User: The target is a beta-propeller fold lactonase family protein from Variovorax sp. 38R.

Target sequence: MSTVATNDYPRAVAVDPTGRFAYVANLVSRTVSTYAIDPVTGALSPLAVPTVATENAPHSVTVDPSGRFAYVANRGSNTLSAYAIDSHSGALSPLARPAVATGSSPVAIAPAR

Starting antibody Fv, numbered sequentially along each chain: VH: EVQLVESGGGLVQPGGSLRLSCAASEFTISSYYMSWVRQAPGKGLEWVSVITDFGDILYADSVKGRFTISRDSSKNTLYLQMNSLRAEDTAVYYCARNNSYWNFEYWGQGTLVTVSS VL: DIQMTQPPSPLFASVGDRVTITCRASQSIKIYLAWYQQKPGKAPKLLIYKASTLQSGVPSRFSGSGSETEFTLTISSLQPDDFATYYCQQSQSIPFTFGQGTKVEIK

The two are predicted to dock like this:
């Protein structure tokens, strides 16, 4: 399976620790694209909600080692966006306080659980 | 005040090459997104290329593979290497500094490139 | 590619008029629209970005509105310095595309 071309400039990619989901920061369109990974072929298929919004110029994406959270550094707005990861679907949901100034500010509050 | 001064335009034959330069003053070019935008005589504006502060590079499809954007931080200068030039590349070429929303907030005076036999 | 359409040029106006220039995108660009002014022989000048945010140093008689696919630039009281060509430009996706321009001319 070939990739899907966009005009969004995919800048960075992260894979969850279980190898089931991939997340791509799109520098121009201000989104994260979300995919399921085929365990045999490695092919990417969009999740049911295929994108989630970021702030300006998302430059990097990281999934925490537990696979419960994803973090996006928005270089254009100097903020960090934070998301909860649904363990079954891989879907990203914004945390209550997702935007934090980068370089000197606290990380966004993760949900208790 | 922010200043951008383009140079290197001129008359060139189809298939030829030119290198445009844009000298910046009052700011450090490597700290900003920098673009080339062109305007054919009597026509509208066309974005050509952008280089981000982190070194990411994007091109319009019409120039991809033929043009190369670059910068030299020690000279505070942006470049556009134009190869395999065609008649449709004839335009005034502007150097521009982008804001963080990809818009062109400061512009140079432009330099004319004419591609003609 | 996202096509940006401005109505036919020229737009004739007199000093003191309220002038409205429209721009339509072929698909949603949310709020990521900018307006530029260009006079003959000069580089464009950024007026408005993010649909309604005034660029520093631009007179307050300029304002912008709209979202998604329909946008307007308004000059509340046209001054002699405002006779120029106005371009809209989207920055939602590459390639960053411009409208064809709307020339404001003396009636």
């Amino acid at each position: 399976m070939s990739t899907v071309a966009t005009n969004d400039y995919p800048r960075a990619v992260a894979v969850d620790p279980t190898g089931r989901f991939a997340y791509v920061a799109n520098l121009v369109s201000r989104t994260v694209s979300t995919y399921a990974i085929d365990p045999v072929t490695g092919a990417l298929s969009p999740l049911a909600v295929p994108t989630v919004a970021t702030e300006n110029a998302p430059h990097s994406v990281t999934v925490d080692p537990s696979g419960r959270f994803a973090y996006v550094a928005n270089r254009g707005s100097n903020t960090l966006s934070a998301y909860a990861i649904d363990s079954h679907s891989g879907a990203l949901s914004p945390l209550a306080r997702p935007a934090v100034a980068t370089g000197s500010s606290p990380v966004a509050i993760a949900p208790a659980r | 005040e922010v200043q951008l001064v383009e140079s290197g335009g001129g008359l060139v034959q189809p298939g030829g090459s030119l290198r445009l330069s844009c000298a910046a003053s009052e700011f450090t070019i490597s700290s900003y997104y920098m673009s080339w935008v062109r305007q054919a005589p009597g026509k509208g504006l066309e974005w050509v290329s952008v280089i981000t502060d982190f070194g990411d590079i994007l091109y319009a499809d019409s120039v991809k593979g033929r043009f190369t954007i670059s910068r030299d931080s020690s000279k505070n200068t942006l470049y556009l290497q134009m190869n395999s030039l065609r008649a449709e590349d004839t335009a005034v070429y502007y150097c521009a500094r982008n804001n963080s929303y990809w818009n062109f907030e400061y512009w140079g005076q432009g330099t004319l490139v004419t591609v003609s036999s | 590619d996202i096509q940006m359409t401005q109505p036919p040029s020229p737009l004739f106006a007199s000093v003191g008029d309220r002038v409205t220039i429209t721009c339509r995108a072929s698909q949603s660009i949310k709020i990521y629209l900018a307006w530029y002014q260009q006079k003959p022989g000069k580089a464009p000048k950024l007026l408005i970005y993010k649909a309604s945010t005034l660029q520093s140093g631009v007179p307050s008689r300029f304002s912008g509105s709209g979202s998604e696919t329909e946008f307007t630039l308004t000059i509340s009281s046209l001054q002699p310095d405002d006779f120029a060509t106005y371009y809209c430009q989207q920055s939602q996706s590459i390639p960053f595309t411009f409208g064809q321009g709307t020339k404001v001319e003396i009636k």

Expert: All structures and outcomes here are computed predictions, and none is confirmed by experiment.

User: What does VH Ser100→Pro do?

Expert: It ranks about the same, so serine stays. In CDR-H3, serine lies against target Gly76 and has a backbone hydrogen bond to target Asn56. Proline only grazes both, but neighboring VH Tyr101 gains a hydrogen bond to that asparagine, which may compensate.

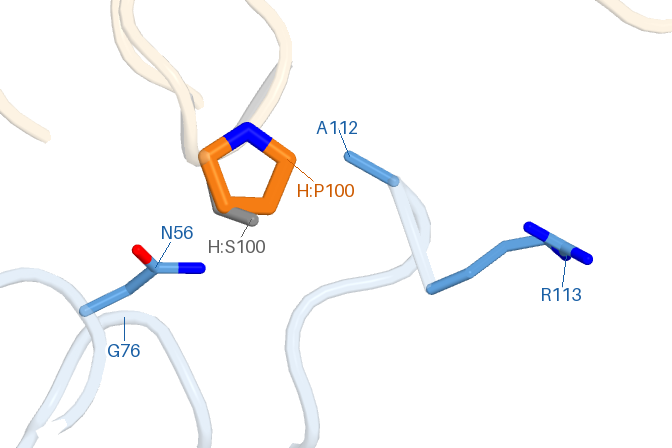
VH Ser100→Pro near target Asn56 and Gly76, with the old binder overlaid on the new pose, the old side chain gray, the new orange and target residues blue. Dashes in these pictures mark polar contacts in a single prediction; the text follows the consensus of the predictions, so the two can differ.

User: And VL Phe96→Leu?

Expert: This design ranks worse and is dropped. The CDR-L3 phenylalanine rests against target Val28. Leucine may be too small to maintain that hydrophobic contact, though the variant's placement is too uncertain to tell.

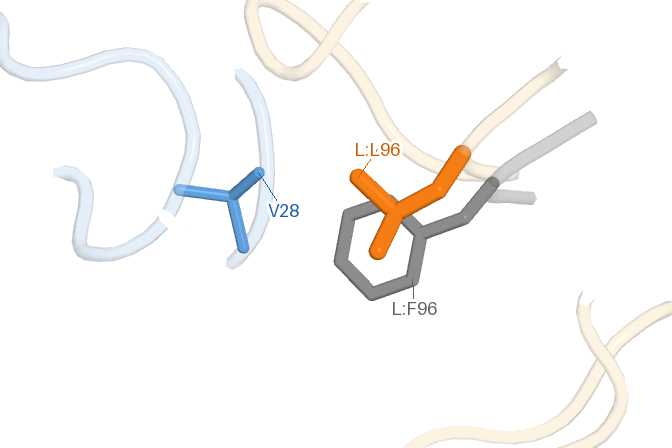
VL Phe96→Leu beside target Val28.

User: What about VH Leu58→Met?

Expert: The ranking hardly moves, and leucine remains. Both side chains reach from CDR-H2 to target Tyr9. Methionine also meets target Val28, and VL Ser93 picks up target Asp8, without evident benefit.

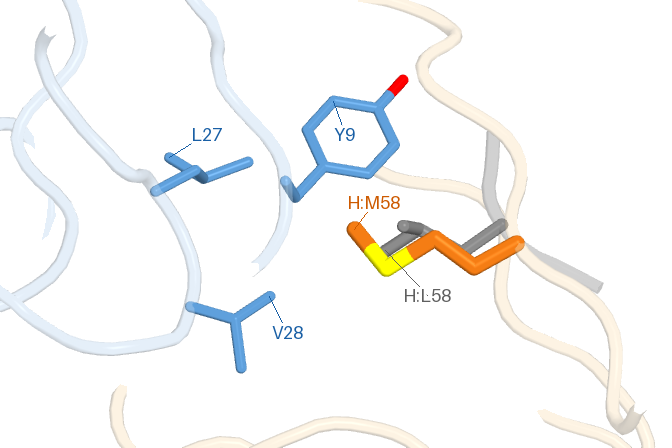
VH Leu58→Met with target Tyr9, Leu27 and Val28.

User: How does VH Tyr101→Glu fare?

Expert: It ranks better and becomes the best design so far. Tyrosine leans on target Asn56, whereas glutamate forms a salt bridge and a backbone hydrogen bond with target Arg30. Pairing CDR-H3 with this positive charge apparently outweighs the losses elsewhere, including the salt bridge from VH Asp53 to target Arg75.

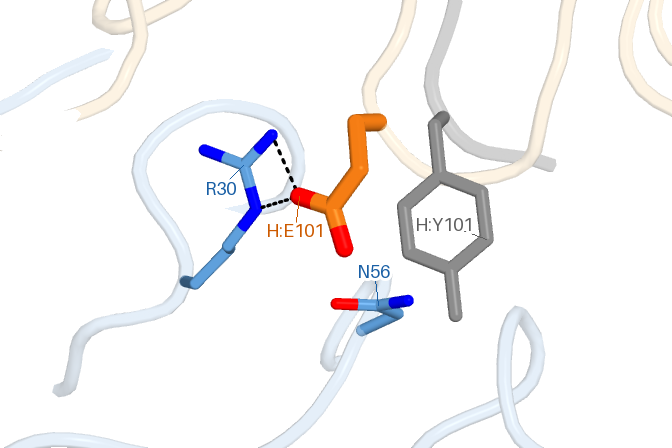
VH Tyr101→Glu with target Arg30 and Asn56.

User: What happens with VH Asp56→Asn?

Expert: That ranks far worse, so aspartate is kept. Its salt bridge from CDR-H2 to target Arg11 becomes a neutral hydrogen bond, while contact with target Leu27 persists. The two side chains are similar in size, which points to charge as the important property.

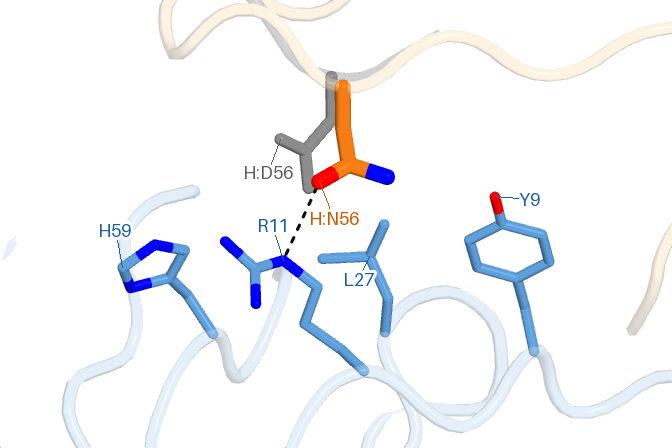
VH Asp56→Asn near target Arg11 and Leu27.

User: And VH Phe54→Trp + VL Ile94→Met?

Expert: The pair ranks better, and both carry forward. Tryptophan in CDR-H2 meets the same target residues as phenylalanine, Leu27, Ala57, His59 and Arg75, perhaps covering them more fully. In CDR-L3, methionine keeps target Val28 and trades target Tyr9 for Asn7, where the two backbones hydrogen-bond. Neither substitution can be credited alone.

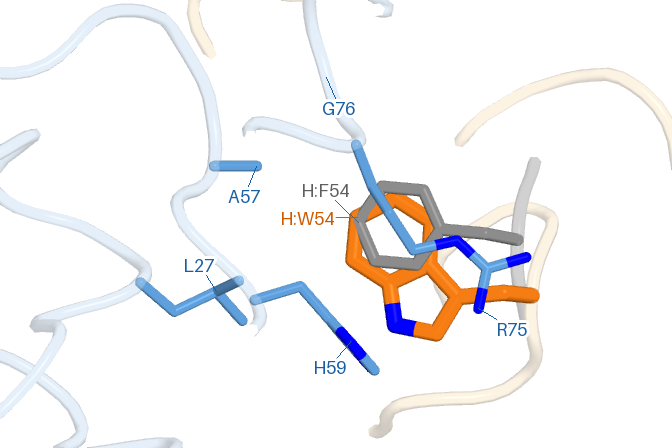
VH Phe54→Trp among target Leu27, Ala57, His59 and Arg75.

User: What about VH Tyr33→Trp + VH Asp56→Glu + VH Ser100→Met?

Expert: Together they rank better, giving a new best design so far. In CDR-H1, tryptophan settles against target Ala57 and Gly76, which tyrosine only brushes. The longer glutamate preserves the salt bridge to target Arg11, reaches target Leu27 and hydrogen-bonds to target Tyr9. Methionine, like serine, bonds to target Asn56, using its backbone, and also lies against that residue and target Ser77. Elsewhere, VL Ser91 gains a hydrogen bond to target Arg30. Larger side chains plausibly close gaps, but their contributions cannot be separated.

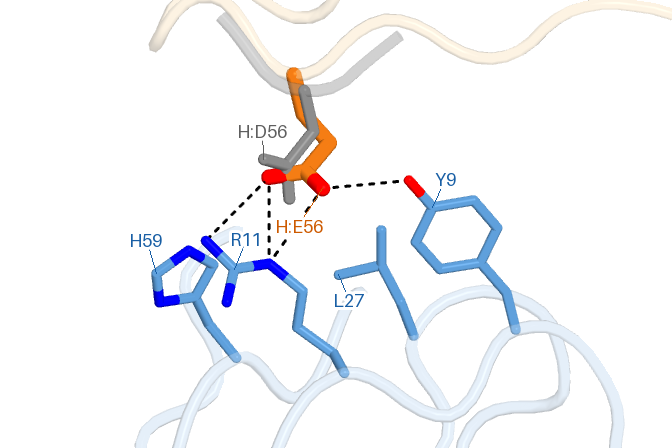
VH Asp56→Glu with target Tyr9, Arg11 and Leu27.

User: How about VH Trp54→Ile + VL Tyr32→Asp + VL Met94→Val?

Expert: This combination ranks far worse and is set aside. It shrinks the side chain on the target's His59 patch, removes the CDR-L1 ring against target Arg30, and shortens the residue touching target Tyr9 and Val28. Lost packing is a reasonable guess, but no reliable binding arrangement emerges.

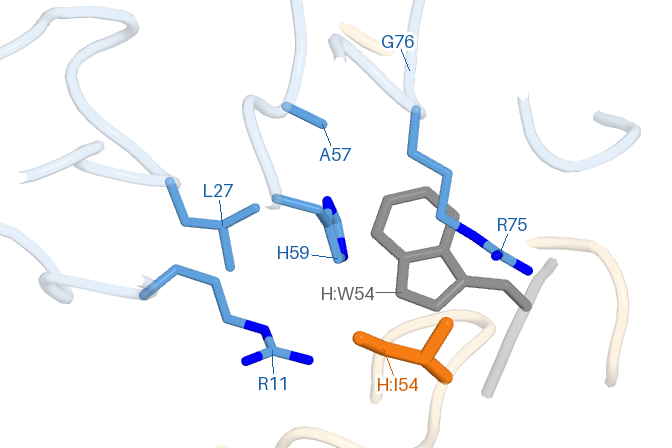
VH Trp54→Ile near target Leu27, Ala57, His59 and Arg75.

User: What does VL Ser91→Asn + VL Gln92→Tyr do?

Expert: It ranks far worse, and neither is kept. Asparagine retains serine's hydrogen bonds to target Arg30, and tyrosine meets target Ser29, which glutamine scarcely reaches. However, VH Trp54 loses target Leu27, and VH Met100 loses its packing with target Asn56 and Ser77. Extra bulk in CDR-L3 may shift how the antibody sits.

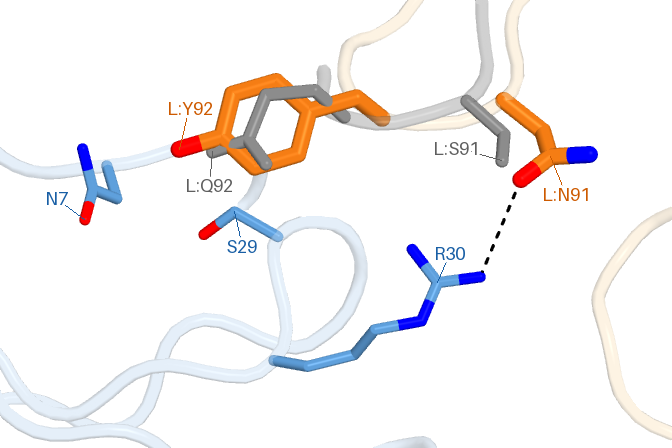
VL Ser91→Asn + VL Gln92→Tyr with target Asn7, Ser29 and Arg30.

User: And VL Tyr32→Leu?

Expert: Leucine ranks far worse, so tyrosine stays. Both contact target Arg30, but with leucine, VL Ser91 loses a hydrogen bond to that arginine. A flat aromatic ring may help hold the charged group in position for its other partners.

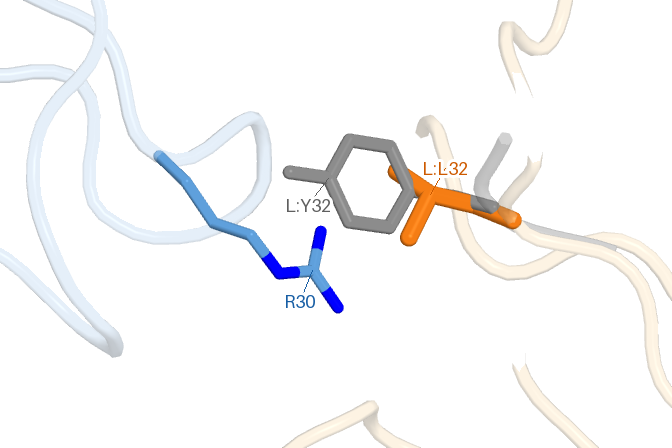
VL Tyr32→Leu beside target Arg30.

User: What about VL Ser91→Val?

Expert: The design ranks far worse and is discarded. Valine keeps the backbone hydrogen bond to target Arg30 but lacks the hydroxyl for serine's side-chain bond. CDR-H3 also loses contacts with target Asn56 and Val28, suggesting that the disturbance spreads.

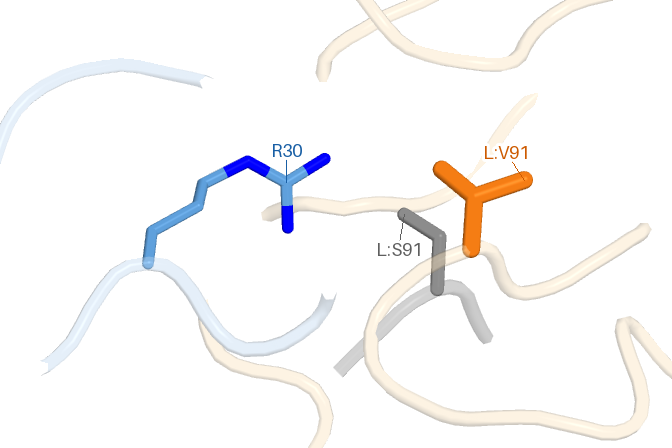
VL Ser91→Val beside target Arg30.

User: How does VH Ile57→Leu fare?

Expert: It ranks far worse, leaving isoleucine in place. Either side chain at this CDR-H2 position makes only glancing contact with target Tyr9, so the contacts do not explain the result.

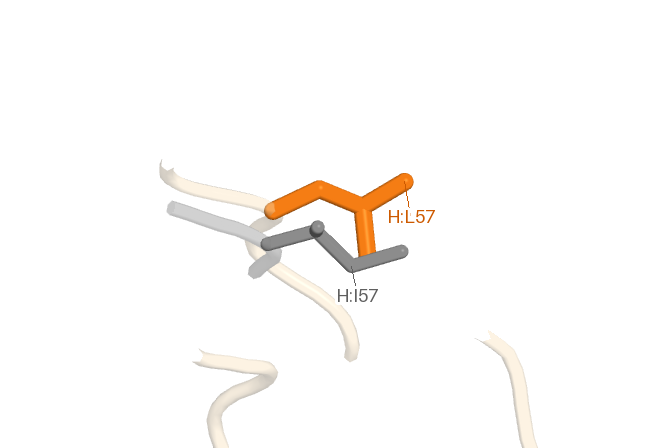
VH Ile57→Leu, with no target residue close enough to draw.

User: And VH Trp54→Glu?

Expert: Glutamate ranks far worse and is not adopted. It still touches target His59 and Arg75, and both it and VH Asp53 form salt bridges with that arginine. But tryptophan's contacts with target Leu27 and Ala57 vanish, as do hydrogen bonds elsewhere to target Tyr9 and Val28. Charge pairing seems a poor replacement for a broad ring here.

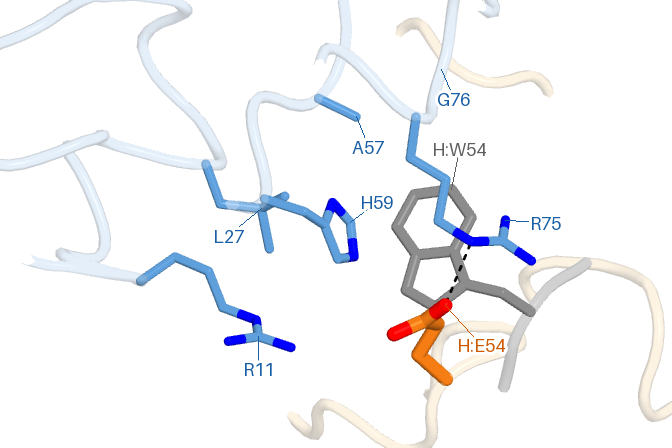
VH Trp54→Glu among target Leu27, Ala57, His59 and Arg75.

User: What happens with VH Glu101→Met + VL Ser91→Gly?

Expert: They rank far worse, so the best design so far stands. Methionine only skims target Arg30 and Asn56, giving up glutamate's salt bridge and hydrogen bonds. Glycine keeps just the backbone bond to that arginine, and VH Trp54 and Met100 lose contacts too. Stripping the arginine of polar partners probably matters, though each substitution's share is unknown.

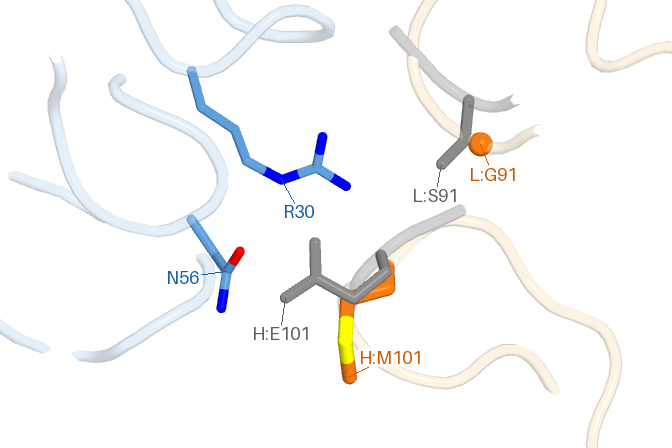
VH Glu101→Met + VL Ser91→Gly with target Arg30 and Asn56.

User: How about VH Glu56→Thr + VH Glu101→Gln + VL Met94→Leu?

Expert: This set ranks far worse and is rejected. It removes the acids paired with target Arg11 and Arg30 and reshapes the side chain against target Tyr9 and Val28. Lost charge is a likely cause, although the pose is too doubtful to assign new contacts.

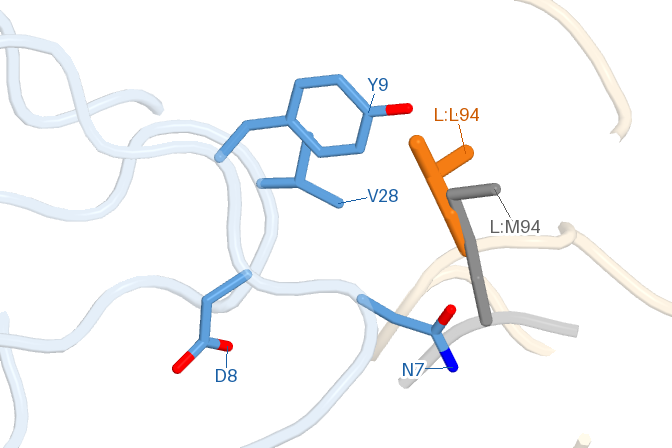
VL Met94→Leu near target Asp8, Tyr9 and Val28.

User: And VH Leu58→Ile + VL Phe96→Ile?

Expert: The result ranks worse, and neither carries forward. VH Ile58 maintains leucine's contact with target Tyr9, but VL Ile96 no longer reliably reaches target Val28, and VH Trp102 loses its hydrogen bond to that valine's backbone. Given the earlier VL Phe96→Leu result, the missing ring is the likelier cause.

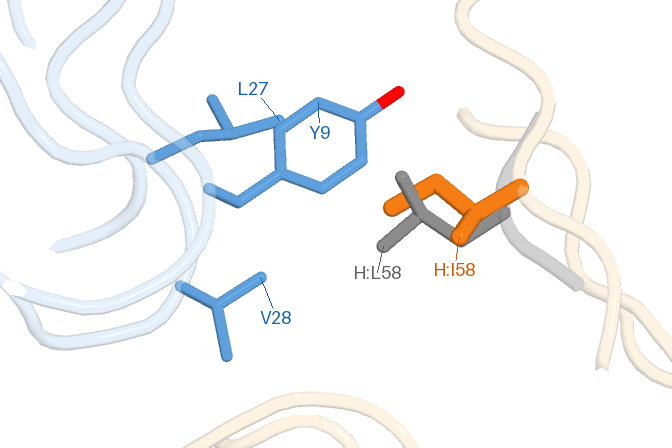
VH Leu58→Ile with target Tyr9, Leu27 and Val28.

User: What about VH Glu56→Phe + VH Leu58→Met + VL Ser93→Tyr?

Expert: It ranks far worse and is not retained. Beforehand, these positions engage target Arg11, Tyr9 and Asp8, respectively; afterward, the antibody cannot be placed with confidence. Since VH Leu58→Met is neutral in the starting design, suspicion falls on the lost salt bridge, though the bulky tyrosine may contribute.

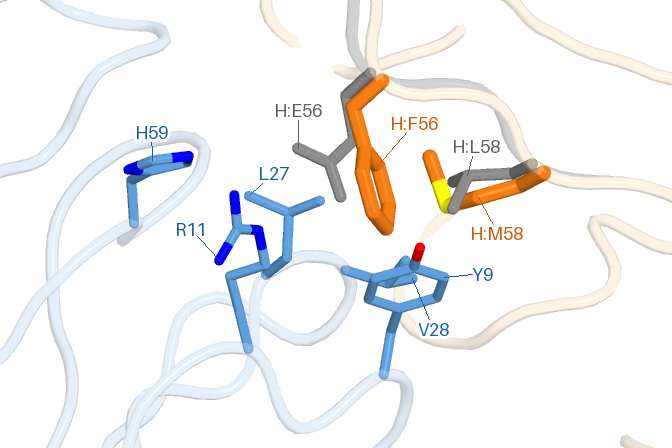
VH Glu56→Phe + VH Leu58→Met, overlaid on the earlier design's pose, near target Tyr9, Arg11, Leu27 and Val28.

User: Which design is best overall?

Expert: It is the one carrying VH Tyr33→Trp + VH Phe54→Trp + VH Asp56→Glu + VH Ser100→Met + VH Tyr101→Glu + VL Ile94→Met. It ranks far better than the start, with moderate confidence in its predicted interface.

Its sequence: VH: EVQLVESGGGLVQPGGSLRLSCAASEFTISSYWMSWVRQAPGKGLEWVSVITDWGEILYADSVKGRFTISRDSSKNTLYLQMNSLRAEDTAVYYCARNNMEWNFEYWGQGTLVTVSS VL: DIQMTQPPSPLFASVGDRVTITCRASQSIKIYLAWYQQKPGKAPKLLIYKASTLQSGVPSRFSGSGSETEFTLTISSLQPDDFATYYCQQSQSMPFTFGQGTKVEIK

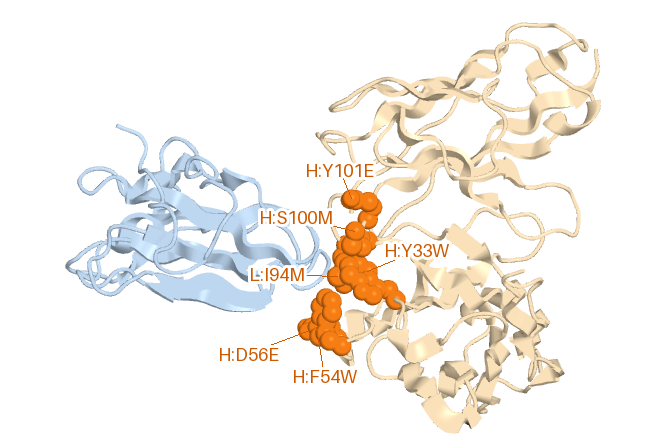
The final complex, with the target pale blue, the binder pale orange and side chains that differ from the start as orange spheres.

User: What does this target want from a binder?

Expert: The predictions favor acids at VH 56 and VH 101, facing target Arg11 and Arg30. Around target Arg30, they also prefer the ring of VL Tyr32 and the small, polar VL Ser91.

Aromatic residues suit the hydrophobic surface: VH Trp54 across target Leu27, Ala57 and His59, and VL Phe96 on target Val28, alongside the unvaried VH Trp102. VH Trp33, VH Met100 and VL Met94 extend the packing, though each is supported only in combination. Against target Tyr9, VH 58 accepts leucine or methionine.

The predictions disfavor neutralizing either acid, swapping those rings for smaller or charged side chains, crowding VL 91 and 92, and replacing VH Ile57 with leucine. Even a new salt bridge, such as one to target Arg75, appears not to repay the packing it displaces.